The site on this HicB family antitoxin, from a type II toxin-antitoxin system of Weissella, posed a mixed chemical problem. It offered the exposed edge of a β-strand, with aromatic side chains on one side, a helix on the other and acidic residues around the rim. A minibinder had to satisfy backbone hydrogen bonds, cover nonpolar surface and accommodate charge all at once. Every structure and outcome described here was computed from a model of the interface, and none was measured.

The target sequence: MSANNERVYDVIVHMDEDGAWAEVPAMQGLYAQGEGFYGAVASVQEAVENYLQTSDEVSISENVEREELERNLGPNEHLATIVFDMAKFKKRNSKAVRKNVTVPGYLVEIAKENGDSLSEILAHALEQKYRLI

The starting binder, 94 residues long: SDSDDEVFNLYNPGSDSGSDSDSDSDSDSVAVLLLSQAEVIAEVFEEAGIPLDLDEIRLRIRRNGGRIRYELRFPEPLDKETVRRLFRALRRLQ

Co-folded model of the target and the binder:
């Protein structure tokens, strides 16, 4: 497992009478609402994913120590932790790009005989070379 | 699209509504609300007492199987009561 591909964020879930919502201390200004505790967590996880894809600059603060967050919780506030494998996330959300390459013909024949996808083989090789898997 | 996600940006809703749908080329649904819905959403922000700056606020509405989730992004943090008021108002409109 590549240590550089995991990102961990603590979130604060607010269990209000009329609904649950969550915020992320490391991403101030980001809020998400969902049904109940787990709905709010799922919603904020999706929000963080979108945030990371679109706000790749300095808007993300360091995580506040979890113990400090816990000490400062108010009534009906709860901590949750979300963990992201950024390599899997980027792979799932990236668009394919067409590239022209020249490959020895005997390898193309072998791949065809085995029903292999050259595109998948190349993508996997690149992921391995750059330690994204 | 592969998802029921409906997303819109309040920024320049009249002029960018059609072109914003083109940014969803990988089948993740980013639905841009009609102008009339953008006005209703702006009223929600006004009712919540938030100074509305469409250039700096992002609202994402996700609808999946009848469930609606709201994602809000502001350039600066809001106090908790303002966030509660905003989500309460958004839920009333849906």
């Amino acid at each position: 497992m590549s240590a550089n591909n995991e990102r961990v964020y603590d979130v604060i879930v607010h269990m209000d009478e009329d609904g649950a919502w969550a915020e992320v201390p490391a991403m101030q200004g980001l809020y998400a609402q969902g049904e109940g505790f787990y709905g709010a967590v799922a919603s904020v996880q999706e929000a963080v994913e979108n945030y990371l894809q679109t706000s790749d600059e300095v808007s993300i603060s360091e995580n506040v120590e979890r113990e400090e967050l816990e000490r400062n919780l108010g009534p009906n506030e709860h901590l949750a932790t979300i963990v992201f494998d950024m390599a899997k996330f980027k792979k799932r959300n990236s668009k394919a790009v067409r590239k022209n390459v020249t490959v020895p013909g005997y390898l193309v024949e072998i791949a065809k005989e085995n029903g292999d996808s050259l595109s998948e083989i190349l993508a996997h090789a690149l992921e391995q070379k750059y330690r994204l898997i | 699209s592969d998802s029921d996600d409906e997303v819109f940006n309040l920024y320049n809703p009249g002029s960018d509504s059609g072109s914003d749908s083109d940014s969803d080329s990988d089948s993740d649904s980013v639905a841009v609300l009609l102008l009339s819905q953008a006005e209703v959403i702006a009223e929600v922000f006004e009712e919540a007492g938030i100074p509305l700056d469409l250039d700096e606020i992002r609202l994402r509405i996700r609808r999946n199987g009848g469930r609606i989730r709201y994602e809000l992004r502001f350039p600066e943090p809001l106090d908790k009561e303002t966030v509660r008021r905003l989500f309460r108002a958004l839920r009333r409109l849906q």

In the starting model, the binder's third strand and the following loop paired with target G29, Y31 and Q33. Its second and third strands faced the target helix bearing E46 and N50, while its second helix lay across target W21 and Y31.

The first mutant was K80S, in that second helix, where the lysine rested against target H14 and W21 and formed a salt bridge with target E77. The change was predicted to be tolerated but brought no gain, and was not kept. Serine retained only the W21 contact, suggesting that the salt bridge contributed little.

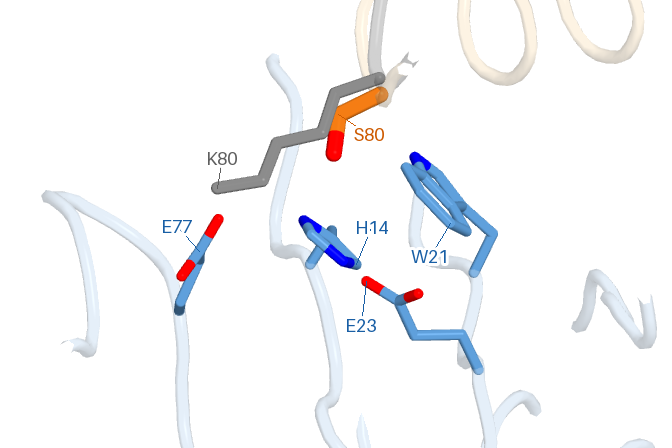
K80S beside target H14, W21, E23 and E77, with the old side chain in gray, the new one in orange and target residues in blue. Throughout, dashed lines are the polar contacts of just the one model drawn; the text follows the consensus of the predictions, so the two can differ.

E71Q altered a third-strand glutamate that touched target A47 and hydrogen-bonded to N50. It came out ahead in the prediction and became the best design so far. The glutamine traded the N50 bond for hydrogen bonds to target S43 and E46, and lay against A32 as well as A47. An amide can donate hydrogen bonds where a carboxylate only accepts them, and removing a negative charge near target E46 probably helped too.

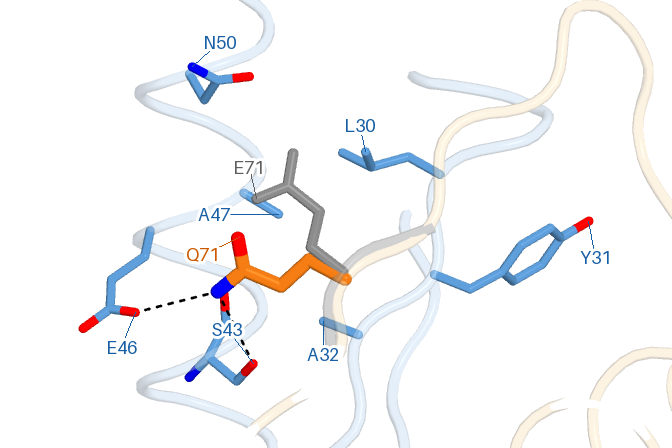
E71Q among target A32, S43, E46, A47 and N50.

L72F/K80R/F87L changed a strand residue paired with the backbone of target Y31, the lysine beside target E77, and a phenylalanine covering target W21, Y31, A32 and Q33. The mutant scored level with the best design so far and was set aside. Strand pairing survived, the arginine added a salt bridge to target E23, and the leucine reached only W21 and Q33. Gains and losses may have cancelled.

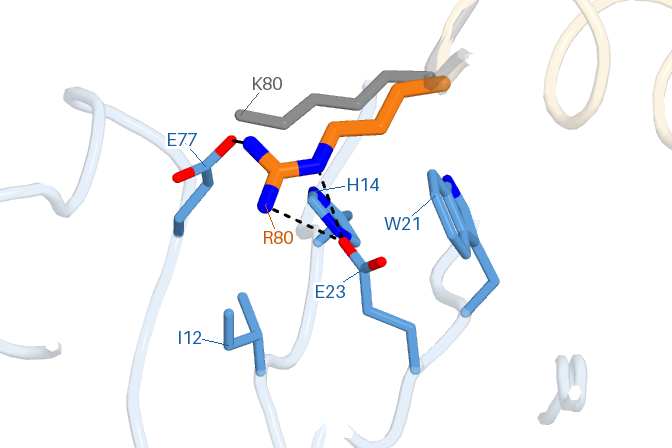
K80R near target H14, W21, E23 and E77.

Y70E replaced a tyrosine that held target Q33 through its main chain. The prediction was essentially unchanged, and the mutation was not adopted. Glutamate kept the backbone pairing, which needs no particular side chain, while the binder shifted and its R67 took over from R69 in pairing with target E46.

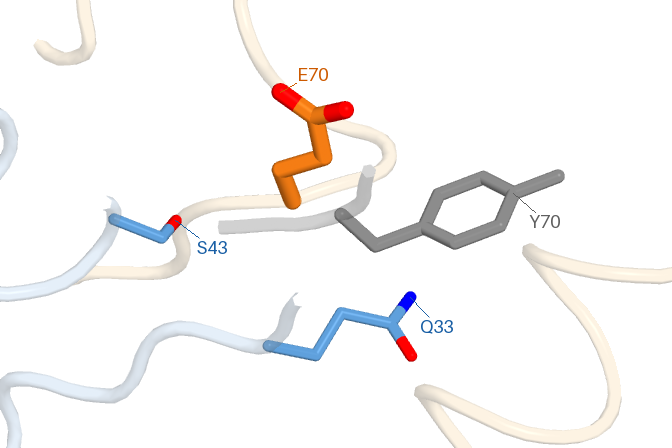
Y70E with target Q33 and S43.

R73V came at the end of the third strand, where the arginine lay against target L30 and Y51 and hydrogen-bonded to T54. It was predicted to strengthen binding and was carried forward with E71Q. Valine gave up the hydrogen bond but kept both nonpolar contacts. A compact, β-branched residue favors a strand, and it plausibly covered this patch without the cost of immobilizing a long, charged chain.

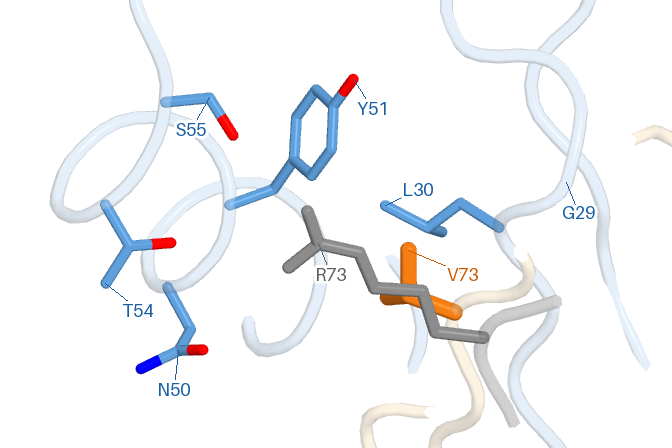
R73V facing target L30, Y51 and T54.

I68L exchanged a third-strand residue that only grazed target Q33. The result was a predicted tie, so isoleucine stayed. Leucine was just as peripheral, and neither a shift in pose nor the loss of the salt bridge from binder R91 to target D18 seemed to matter much.

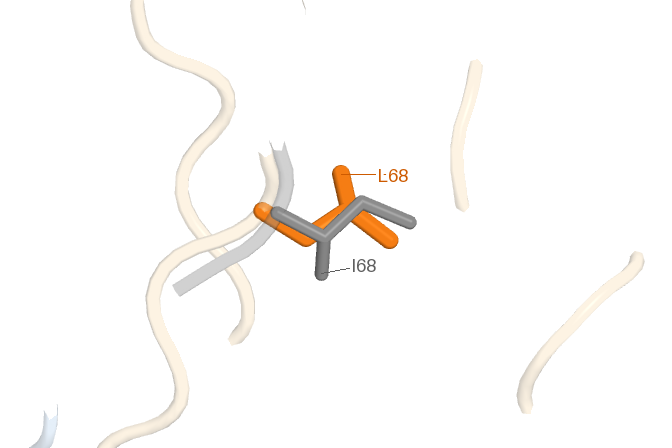
I68L, with no target residue close enough to be drawn.

N9D/Q71A/F87Y combined a position lacking steady target contact with the glutamine bonded to target S43 and E46 and the phenylalanine over target W21 and Y31. This mutant fell far behind in the prediction and was discarded. Alanine lost the glutamine's hydrogen bonds and the pose moved, although tyrosine kept the ring contacts and bonded to the backbone of target Y31 and A32. Losing the amide was a likely cause, but confining a hydroxyl could also have been costly, and the mutations were not separated.

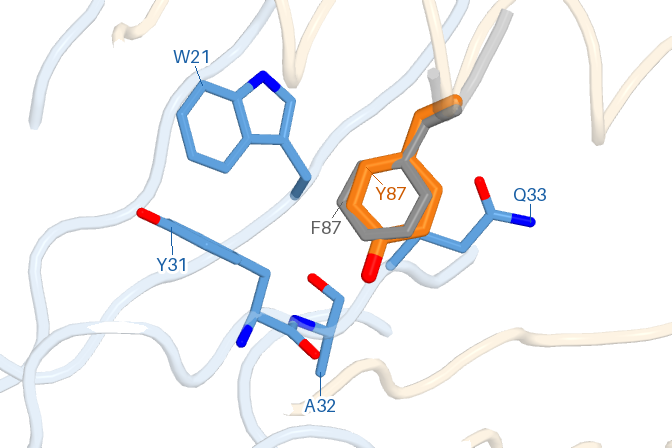
F87Y against target W21, Y31, A32 and Q33.

K80P removed the lysine that now touched target H14 and paired with E77. It scored below the best design so far and was dropped. Proline touched target W21 instead, the binder shifted, and its R84 came away from W21. Since serine had also given up the salt bridge without penalty, proline's backbone constraint seemed the likelier cause.

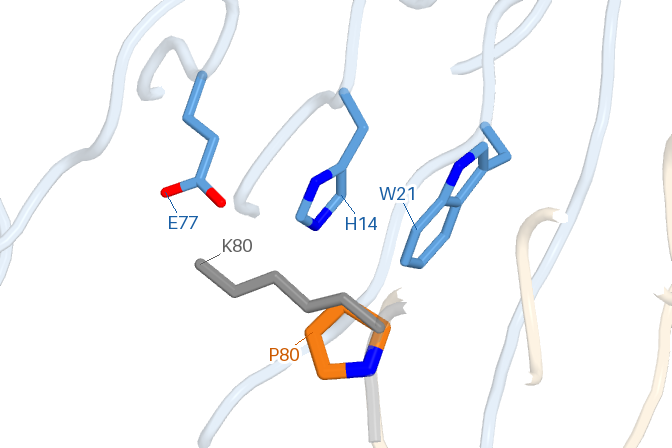
K80P near target H14, W21 and E77.

R60N/R62N/V73L replaced two second-strand arginines, one against target N50 and one paired with E46, and the valine on target L30 and Y51. The combination was predicted to weaken binding and was not kept. Binder N60 hardly reached target N50, binder N62 offered E46 only a neutral hydrogen bond, and leucine retained the valine's contacts. The lost charge pair was a reasonable suspect, though not an isolated one.

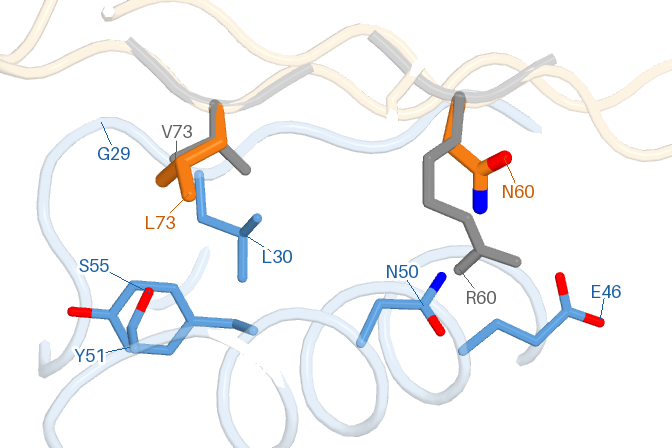
V73L and R60N with target L30, E46, N50 and Y51.

E6F/P13R/F87Q changed two residues with no steady hold on the target, along with the phenylalanine spanning target W21, Y31, A32 and Q33. The predicted damage was large, and the mutant was rejected. Glutamine hydrogen-bonded to Q33 and still touched W21, but left Y31 and A32. Leucine had lost those same contacts in a tolerated mutant, so polarity at this position may have been the trouble, or else the two distant mutations.

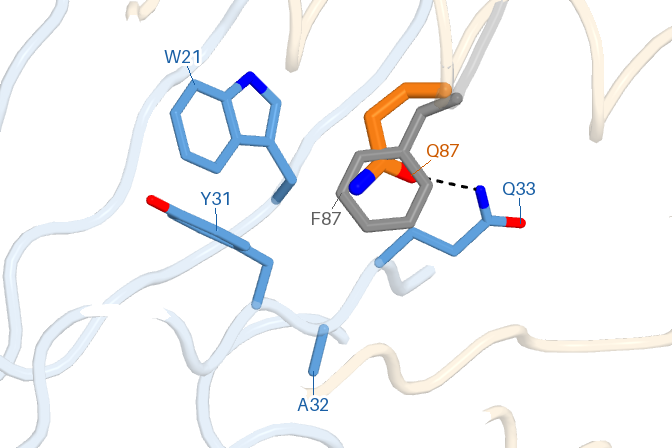
F87Q beside target W21, Y31, A32 and Q33.

Y70E was then tried with R73V in place, the tyrosine again holding target Q33 by its backbone. This time it came out behind in the prediction and was left out. Glutamate made additional contact with Q33, but the pose shifted and binder Q71 lost a hydrogen bond to target S43. The local gain may have come at the expense of the neighboring fit.

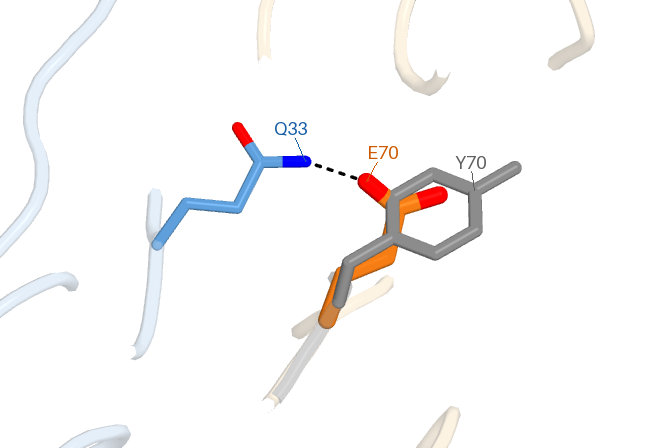
Y70E next to target Q33.

D16E lengthened a binder loop residue that had no steady contact with the target. It made no appreciable difference to the prediction and was not retained. The glutamate made no steady contact either, as might be expected of a conservative exchange outside the interface.

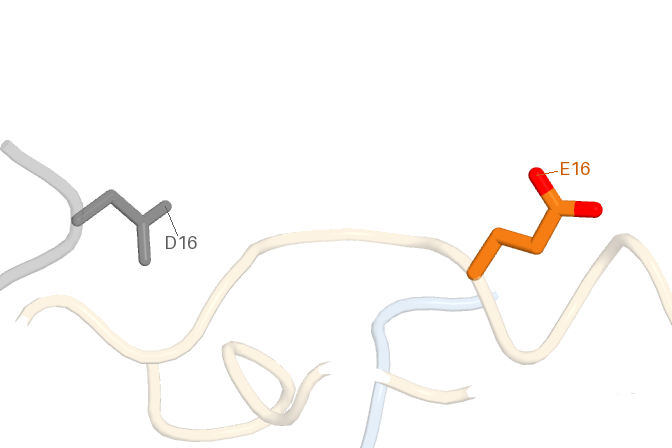
D16E, with the old binder laid onto the new pose and no target residue near enough to be drawn.

E6L replaced a glutamate in the binder's first strand, also without a steady target partner. The mutation was predicted to be damaging, so glutamate remained. Leucine found no partner, but the pose moved and binder R91 lost its salt bridge to target D18. That bridge had been lost harmlessly with I68L, so the contacts did not explain the result.

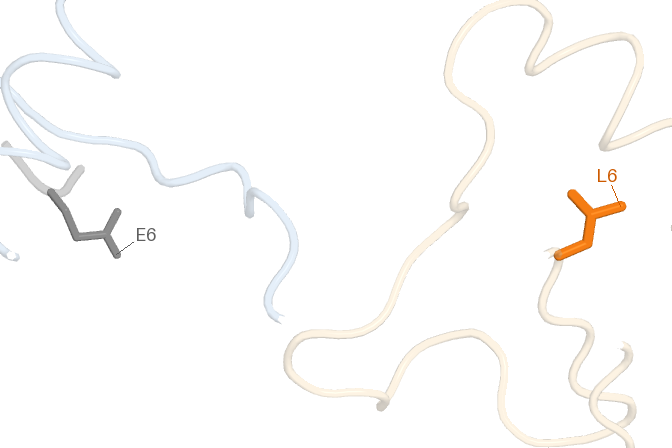
E6L, with the old binder superposed on the new pose and no target residue within drawing range.

R69N removed a third-strand arginine that lay on target G34 and formed a salt bridge with E46. It scored about the same as the best design so far, which stood. Asparagine merely brushed target Q33, G34 and E35 in a shifted pose. Binder R62 still paired with E46, perhaps making a second arginine redundant.

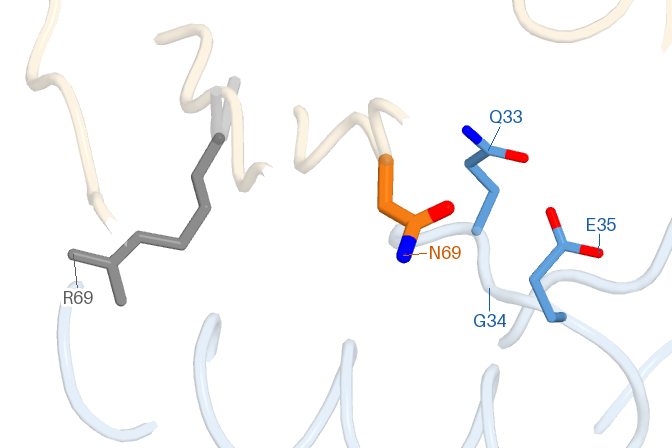
R69N near target Q33, G34 and E35, with the old binder laid onto the new pose.

R88S shortened a second-helix arginine paired with target D18. This was predicted to be tolerated, though it was not taken up. Serine scarcely reached D18, and the salt bridges from binder R84 and R91 to target D16 and D18 disappeared as well. These charge pairs at the rim were probably worth little in competition with water.

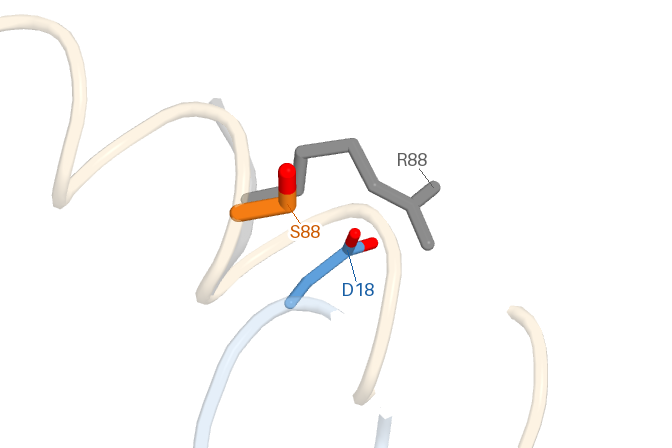
R88S opposite target D18.

R62Y replaced the second-strand arginine that formed a salt bridge with target E46. It scored far below the best design so far and was abandoned. Tyrosine hydrogen-bonded to target N50 instead, and binder Q71 lost a bond to S43. Together with the earlier mutant containing R62N, this suggested that E46 needed a positive partner from this position, although the ring's bulk may have added to the penalty.

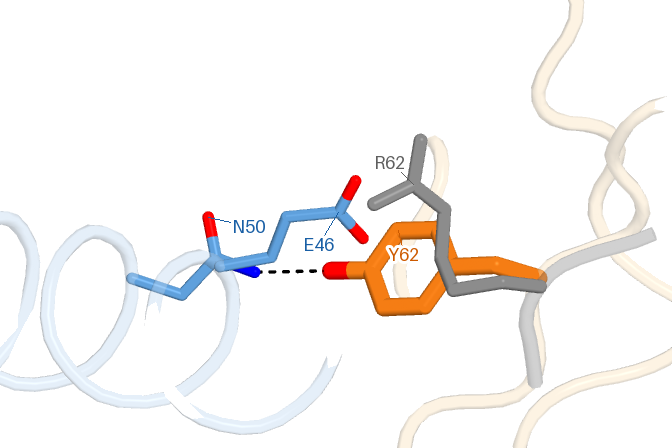
R62Y with target E46 and N50.

F45L/Y70E/L72V changed a first-helix residue without steady target contact and the two strand residues paired with the backbone of target Q33 and Y31. The combination was predicted to be advantageous, and all three mutations entered the best design so far. Both pairings held, E70 and V72 of the binder now also lay against Q33 and Y31 respectively, and its Q71 regained target A32. Because Y70E alone had been neutral or damaging, the gain probably depended on its companions, perhaps through a better-seated strand, but no single mutation could be credited.

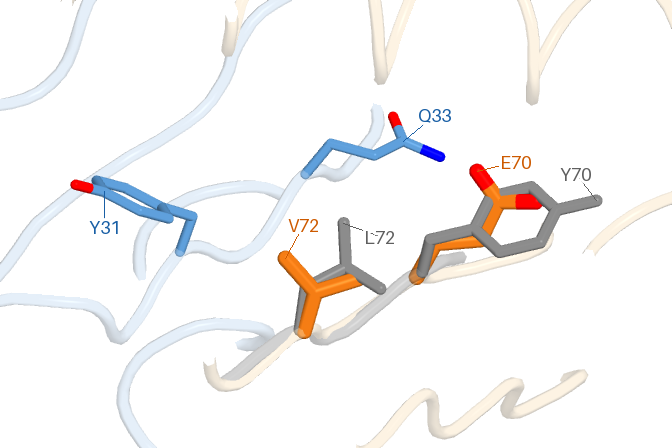
Y70E and L72V alongside target Q33 and Y31.

S3D/N12G/K80P joined two loop positions lacking steady target contacts with the lysine at target H14 and E77. The prediction hardly moved, and the mutant was not kept. Proline again touched target W21 while binder R84 lost it, but this time the pose held. The earlier penalty for proline apparently depended on the surrounding sequence.

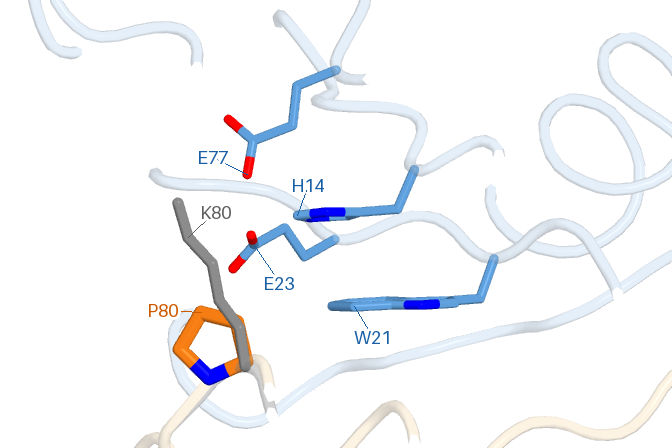
K80P with target H14, W21, E23 and E77.

R69S replaced the arginine that now rested on target S43 and paired with E46. It came out neither ahead nor behind in the prediction, and arginine stayed. Serine made only glancing contacts, and binder Q71 lost a hydrogen bond to S43. This agreed with R69N, and showed that losing that bond was not enough to explain the earlier setbacks.

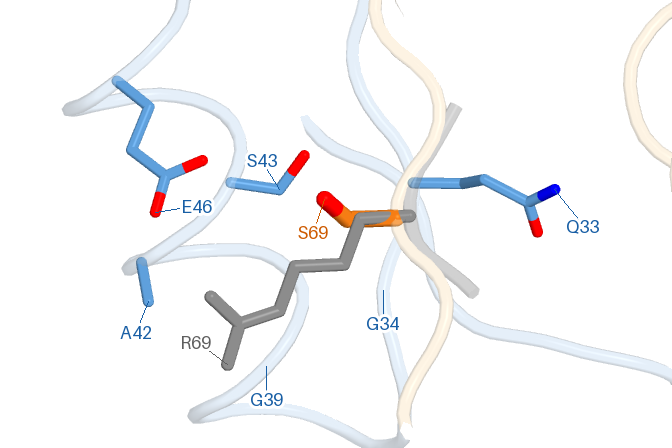
R69S near target Q33, G34, S43 and E46.

The best design overall carried F45L/Y70E/E71Q/L72V/R73V. It scored far above the starting binder, and its interface was predicted with confidence.

Its sequence: SDSDDEVFNLYNPGSDSGSDSDSDSDSDSVAVLLLSQAEVIAEVLEEAGIPLDLDEIRLRIRRNGGRIREQVVFPEPLDKETVRRLFRALRRLQ

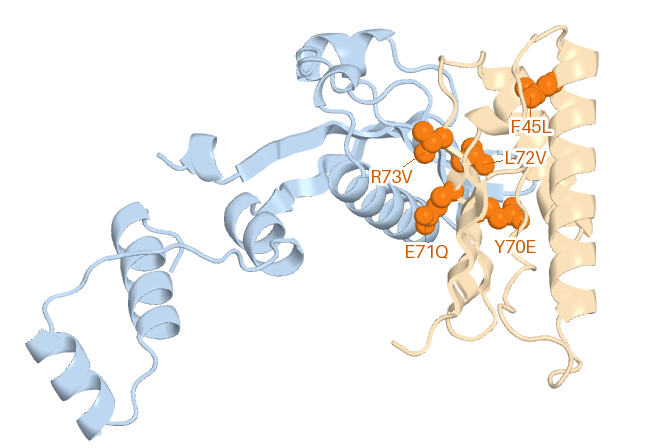
The whole final complex, with the target in pale blue, the binder in pale orange and the side chains that differ from the start as orange spheres.

The predictions favored a binder that paired its backbone with target G29, Y31 and Q33 through positions 70 to 74, and placed suitable side chains around that strand. They preferred a neutral amide at binder position 71 for target S43 and E46, a compact valine at 73 for L30 and Y51, and arginine at 62 for E46. Binder position 87 appeared to need a nonpolar side chain over target W21 and Y31, with phenylalanine retained and leucine tolerated in combination. Glutamate at 70 and valine at 72 were favored only as a set with F45L.

The salt bridges from binder positions 69, 80 and 88 were individually dispensable in the models. The predictions argued against glutamate at 71, replacing the arginine at 62 and, less firmly, alanine at 71 or polar groups at 87. Proline at 80 was a risk that depended on context, as was Y70E, and a hydrophobic residue at binder position 6 was disfavored even though it made no steady contact with the target.